Side-chain substitutions in a minibinder against acyl-CoA thioester hydrolase

The target is an acyl-CoA thioester hydrolase from Gammaproteobacteria.

Target sequence: MSWMFPNPYLCSWQVLPEQIDHYQHANNVAYVSQLEVTSWAHSNHLGLSIEQYQALDRGMAISRHNINYLAAAHVNDLIDCATWIVECDNKLKLARQFQFIRRSDQQTLLTARTEFVCIALSTGKPKRMPKEFSNVYGPATLSPIKFD

Starting binder sequence: SGKTVSELIEEMRESLRKVIQEVKEKGEPQKFVIKVELDTYNEVKEYMKRFEESVSELLDANGIRLLQMLIDPDDKDGIPYLTGTLIIAIRKNN

Predicted structure:
Amino acid sequence: MSWMFPNPYLCSWQVLPEQIDHYQHANNVAYVSQLEVTSWAHSNHLGLSIEQYQALDRGMAISRHNINYLAAAHVNDLIDCATWIVECDNKLKLARQFQFIRRSDQQTLLTARTEFVCIALSTGKPKRMPKEFSNVYGPATLSPIKFD
Amino acid sequence: SGKTVSELIEEMRESLRKVIQEVKEKGEPQKFVIKVELDTYNEVKEYMKRFEESVSELLDANGIRLLQMLIDPDDKDGIPYLTGTLIIAIRKNN
């Protein structure tokens, strides 16, 4: 199984016993939590921290997500969690794609697309990205396929 | 709206229980759709988290697996709405 796009940001997730449901599978919340962890790990890697978000009074709130649960994970599975920034309008909106692959058998467990809107943390309402966000997220966005 | 996130979650749970029963009776995948009105993006985040937790709890308790979850904003006259869509099925082989 290969990654759906080039140049993923990767982090690892080992499934913990407390993340398992009654059927011995990682529960749906564990996957969603890992999407957030992966997103923050990528933003931190790019140079944006929660402290900077707070100082700027800005956050990236989820405005849409679509998650496909393709296969079950089990306790102690090691999962490579990939994310890409696939859209950024440099003003208000950002989109991420995700793909989680179990390392042992290279099976894709999950794909997801999450859309975000920049908000003011103080009000919870949409507010334009500061340049600190767009200067980081814009260049990190995957380039579209060129025709020429 | 005049409803709290907690009240909206309880309405969602009641509606989801009905669709879970339909899945059990028909044995075929079913689509669940819920629309909610929210006032702020902070409330959107809170609702999404509690929606995901409630869905996970109810499906697990009933032997139902989640195939797809889509949470999609909508807007009417400047008031945010969220549409939550699930595709759920009877759990067959673990």

All structures and outcomes here are computed predictions, and none has been confirmed by experiment.

Problem. Tell me whether Glu52Phe/Leu70Glu/Ile71Arg/Asp72Trp affects how the starting binder, our incumbent, binds the target.

Solution. It seems to: predicted binding weakens greatly, and the incumbent stays. In the binder's second helix, position 52 loses its hydrogen bond to target His65. On its second strand, Glu70 loses leucine's packing against target Arg64 and Asn66, Arg71 keeps only its backbone bond, and Trp72 gives up a salt bridge to target Arg64. No single substitution can be blamed.

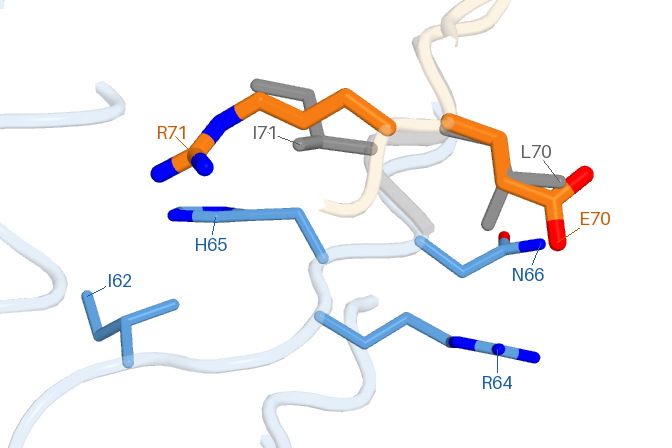
Ile71Arg and Leu70Glu near target Arg64, His65 and Asn66, with old side chains gray, new ones orange and target residues blue. Dashes in these pictures mark polar contacts in a single prediction; a bond that most other predictions lack is treated as absent in the text.

Problem. True or false: relative to the incumbent, Asp60Lys/Leu67Trp would favor binding.

Solution. False; it is predicted to disfavor binding strongly and is dropped. The binder's helical Asp60 hydrogen-bonds to target His22, while Leu67 on its strand pairs with the backbone of target Tyr69. Lysine might seem suited to nearby target Asp21, but this design cannot be placed reliably, so its contacts offer no explanation.

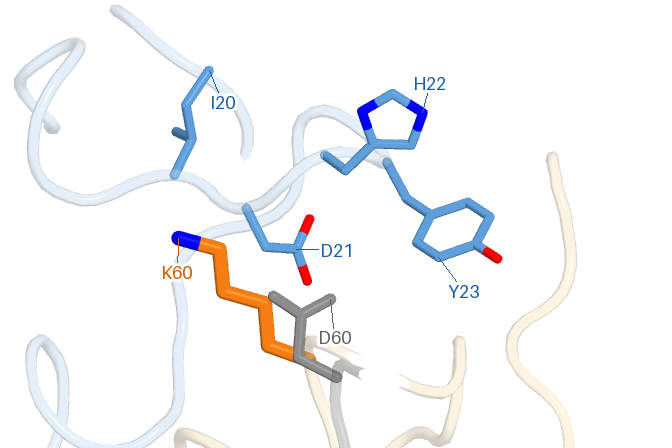
Asp60Lys beside target Asp21, His22 and Tyr23.

Problem. A quick question: does Glu52Val make the binder bind better?

Solution. Yes, predicted binding goes up, and this design becomes the incumbent. Valine gives up glutamate's hydrogen bond to target His65 but rests against target Val29 as well as Val32. A compact nonpolar side chain probably suits this greasy patch of target helix better than a charged one.

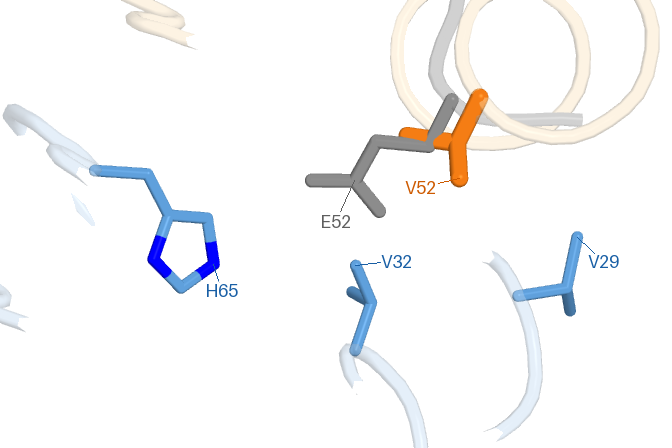
Glu52Val with target Val29, Val32 and His65.

Problem. How does Asp60Asn/Leu67Met/Gln68Met/Leu70Tyr compare with the incumbent in affinity?

Solution. It falls far short in the prediction and is set aside. In the incumbent, Asp60 hydrogen-bonds to target His22, and Gln68 and Leu70 both engage target Asn66. Methionine lacks glutamine's hydrogen-bonding amide, which may matter, but without a dependable structure the cause stays open.

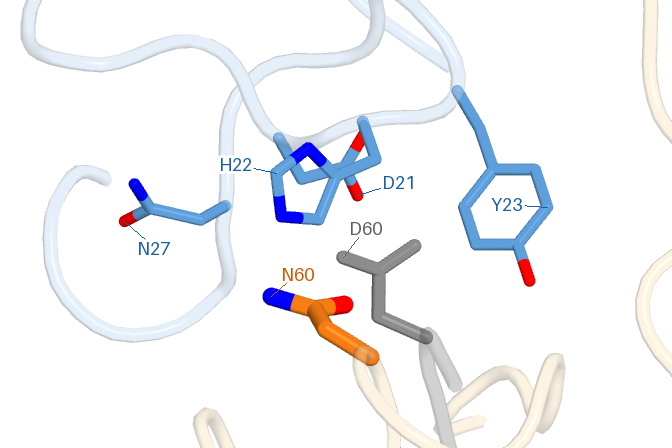
Asp60Asn with target Asp21, His22, Tyr23 and Asn27.

Problem. Should Val52Ser/Asn62Glu/Ile71Met/Asp72Pro be considered a downgrade from the incumbent?

Solution. Yes, a large predicted downgrade, and it is discarded. No trustworthy binding arrangement emerges, so we can only infer. Serine would offer less nonpolar surface to target Val29 and Val32, and proline could distort the binder's strand just beside the backbone bond between its residue 71 and target His65.

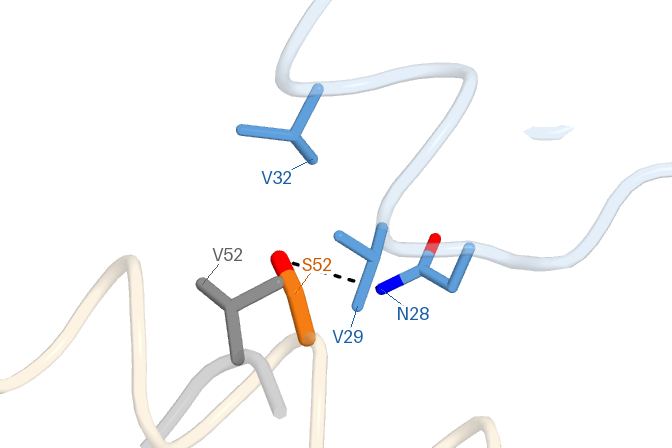
Val52Ser with target Asn28, Val29 and Val32.

Problem. Tell me whether Asn62Ser affects binding.

Solution. It doesn't appear to: predicted binding is about the same, so Asn62 stays. Both small polar side chains, on the binder's second helix, only graze target Tyr23, which suggests that neither contributes much.

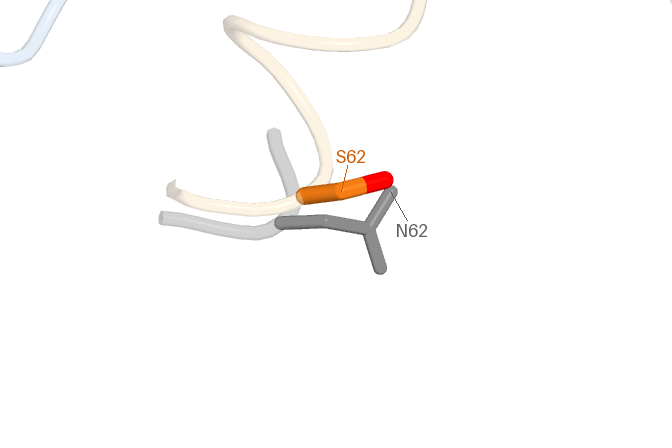
Asn62Ser, with no target residue near enough to be drawn.

Problem. True or false: Leu66Tyr/Met69Leu would favor binding relative to the incumbent.

Solution. False; modelled binding is much weaker, and the incumbent stands. On the binder's strand, Leu66 nestles against target Asn28 and Tyr69, and Met69 pairs with the backbone of target Ile67. Tyrosine may be too bulky there, but the new design's placement is uncertain and neither substitution is tested alone.

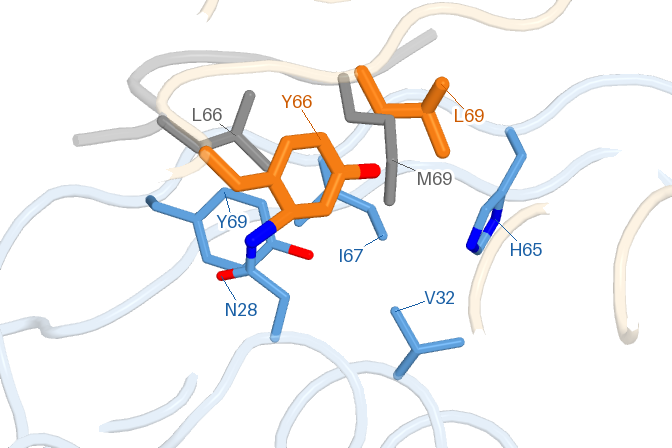
Met69Leu and Leu66Tyr among target Asn28, Val32, Ile67 and Tyr69.

Problem. Does Asp60Trp/Asn94Tyr make the binder bind better?

Solution. No, it is predicted to bind far worse and is not kept. Binder Trp60 lies against target Asp21, His22 and Tyr23, but aspartate's hydrogen bond to the His22 backbone is gone. At the binder's tail, Tyr94 loses asparagine's faint contact with target His25 and His74. Added bulk may be a poor exchange for a well-placed polar bond.

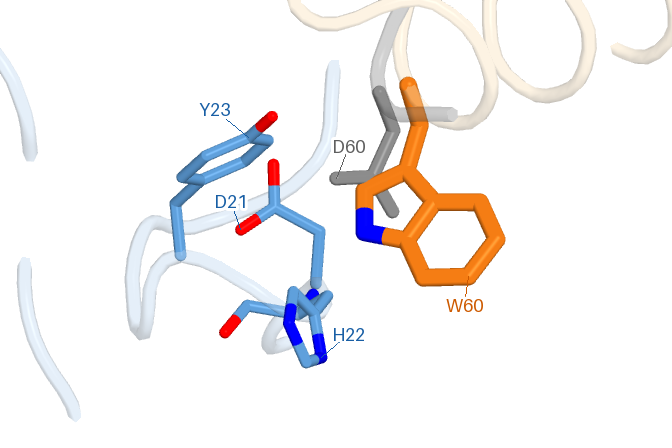
Asp60Trp beside target Asp21, His22 and Tyr23.

Problem. I would like to know how Gln68Asn compares with the incumbent in affinity.

Solution. It outperforms the incumbent in the prediction and replaces it. Binder Gln68 hydrogen-bonds to target Asn66; asparagine keeps that bond and adds others to the target's own Asn68 and the backbone of its Ile67. Being one carbon shorter seems to position the amide better against this polar stretch of strand.

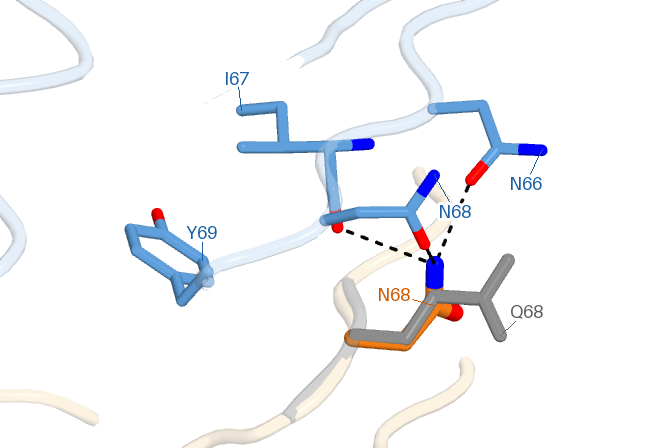
Gln68Asn opposite target Asn66, Ile67, Asn68 and Tyr69.

Problem. Should we consider Asn68Gln/Arg91Phe a downgrade?

Solution. Yes, a predicted downgrade, so the incumbent remains. Binder Gln68 again bonds only to target Asn66. In a binder loop, Phe91 rests on target Tyr23 and His25 but loses arginine's salt bridge to target Asp21 and hydrogen bond to His25. Undoing the previous gain could explain the decline, so phenylalanine's own effect is unclear.

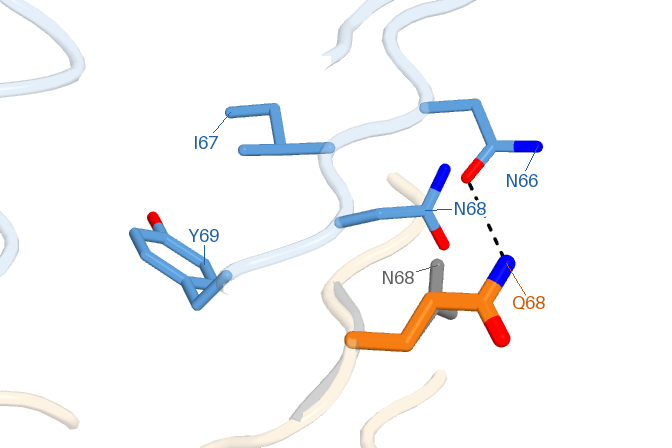
Asn68Gln opposite target Asn66, Ile67, Asn68 and Tyr69.

Problem. Tell me whether Asp60Arg/Met69Ser affects binding.

Solution. It seems to: computed binding weakens sharply, and the design is dropped. Binder Arg60 still touches target Asp21 and His22, but loses the hydrogen bonds to His22 and forms no salt bridge. Binder Ser69 keeps the backbone bond to target Ile67. The lost bonds may be responsible, though removing methionine's nonpolar bulk could also matter.

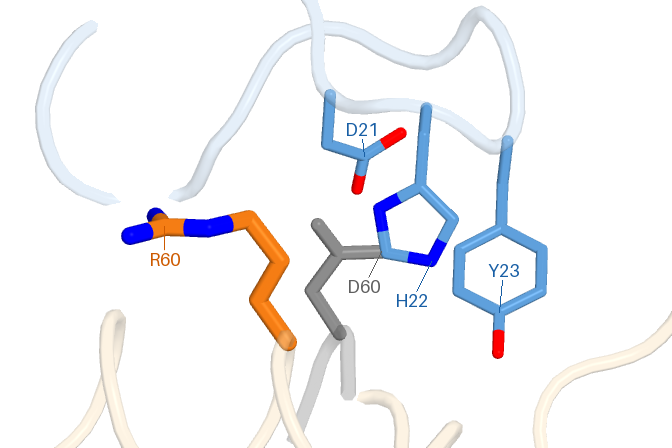
Asp60Arg beside target Asp21, His22 and Tyr23.

Problem. True or false: relative to the incumbent, Asp75Leu/Pro80Phe would favor binding.

Solution. True, according to the prediction, and both are carried forward. Neither old residue has a consistent target contact. Now Leu75, on the binder's second strand, brushes target Ala61, Ile62, Ile119, Gly124 and Pro126, while Phe80, on its third, meets Gly124. Binder Tyr41 also settles against target Ala61, Ile119 and Gly124. Together the pair appears to extend the interface over a largely nonpolar patch.

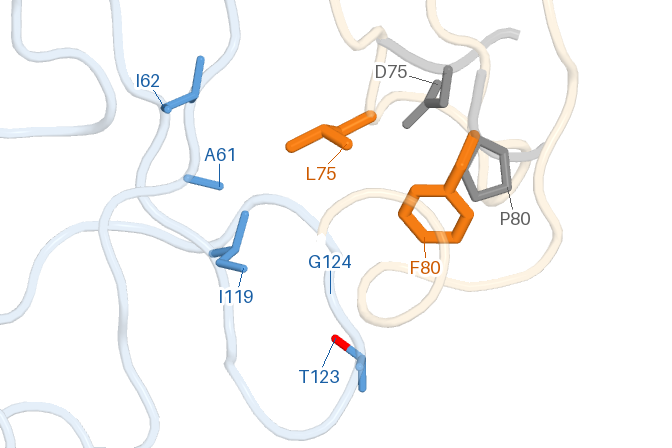
Asp75Leu and Pro80Phe near target Ala61, Ile62, Ile119 and Gly124, with the old binder laid onto the new pose.

Problem. A quick question: does Gly78Asp make the binder bind better?

Solution. No, predicted binding stays about the same, and Gly78 is retained. This binder loop goes from scarcely reaching target Lys125 to forming a salt bridge with it. Such a bridge may gain little because water competes for both charges.

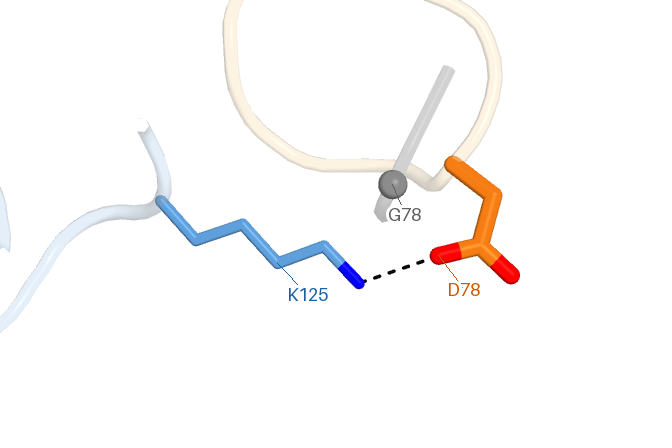
Gly78Asp beside target Lys125.

Problem. How does Leu70Phe/Arg91Glu compare with the incumbent in affinity?

Solution. It is predicted to fall short and is set aside. Binder Phe70 covers target Arg64 and Asn66, as leucine does. Binder Glu91 still touches target Tyr23 but loses the bonds to target Asp21 and His25. Target Ile62 loses contact with binder Pro73 while gaining a hydrogen bond from binder Tyr41. Another negative charge near target Asp21 is a plausible cost, though it is not tested alone.

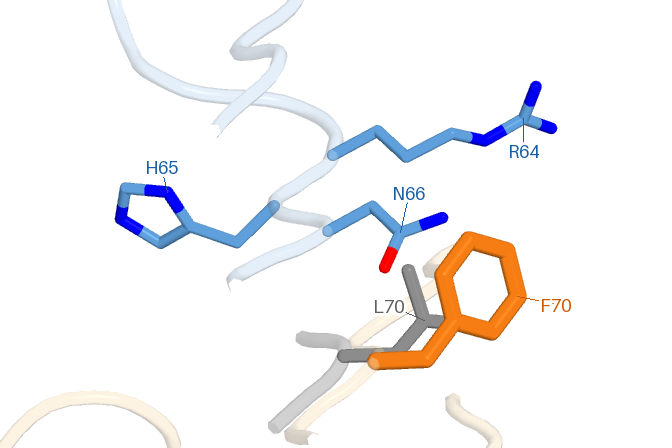
Leu70Phe with target Arg64, His65 and Asn66.

Problem. Should Ile71Leu/Asp72Lys/Pro73Val/Arg91Leu be considered a downgrade?

Solution. No, a predicted upgrade, and it becomes the incumbent. Binder Val73 has the backbone NH that proline lacks, and now pairs with the backbone of target Ser63. Binder Leu71 adds packing against target His65, while binder Met48 and Leu75 settle onto target Ile62 and Pro126, respectively. Binder Lys72 lies against target Arg64, and binder Leu91 against target Tyr23 and His25, both without their predecessors' salt bridges. Longer strand pairing and added packing may outweigh those losses, but the credit belongs to the group.

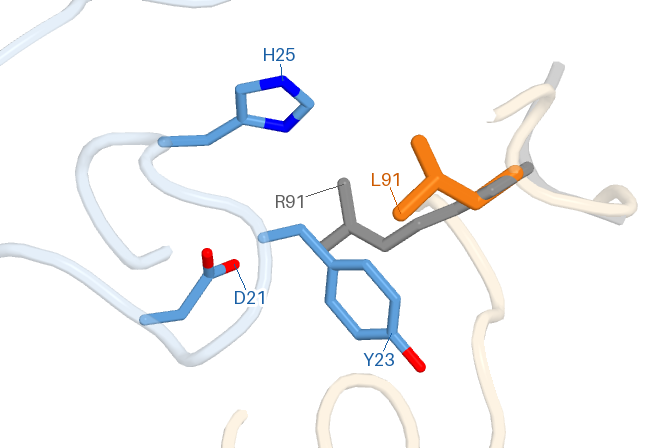
Arg91Leu with target Asp21, Tyr23 and His25.

This design is the best overall and is predicted to bind far better than the start. It carries Glu52Val/Gln68Asn/Ile71Leu/Asp72Lys/Pro73Val/Asp75Leu/Pro80Phe/Arg91Leu.

Final binder sequence: SGKTVSELIEEMRESLRKVIQEVKEKGEPQKFVIKVELDTYNEVKEYMKRFVESVSELLDANGIRLLNMLLKVDLKDGIFYLTGTLIIAILKNN

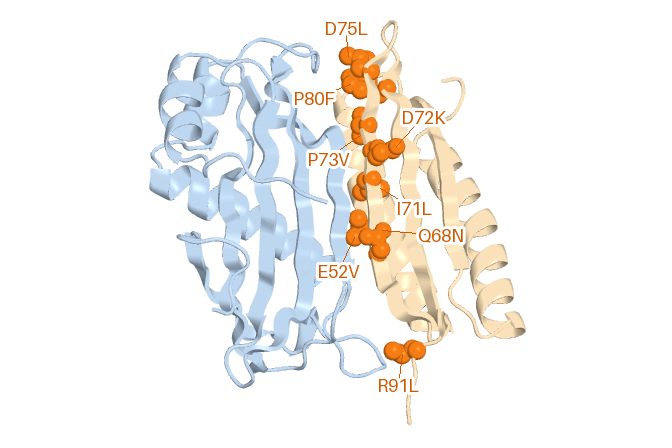
The whole final complex, with the target pale blue, the binder pale orange and side chains that differ from the start as orange spheres.

What, then, does this target want? The predictions favor a binder strand whose residues 67, 69, 71 and 73 pair with the backbone of target Tyr69, Ile67, His65 and Ser63. The clearest side-chain preferences, each tested alone, are a short amide at binder position 68 and a compact nonpolar residue at 52, facing target Val29 and Val32. Nonpolar residues at binder positions 75 and 80 are favored as a pair, and Leu71, Lys72, Val73 and Leu91 as a group. Binder Tyr41, Met48, Leu66 and Leu70 supply further packing.

The predictions also favor keeping binder Asp60 bonded to target His22, despite the like charge of target Asp21: every design replacing it fares far worse, although each carries other substitutions too. With the same caution, they argue against proline within the binder's pairing strand, glutamate at its position 91, and replacing its Leu66, Met69 or Leu70. Salt bridges appear less valuable here than strand pairing, well-placed hydrogen bonds and nonpolar fit.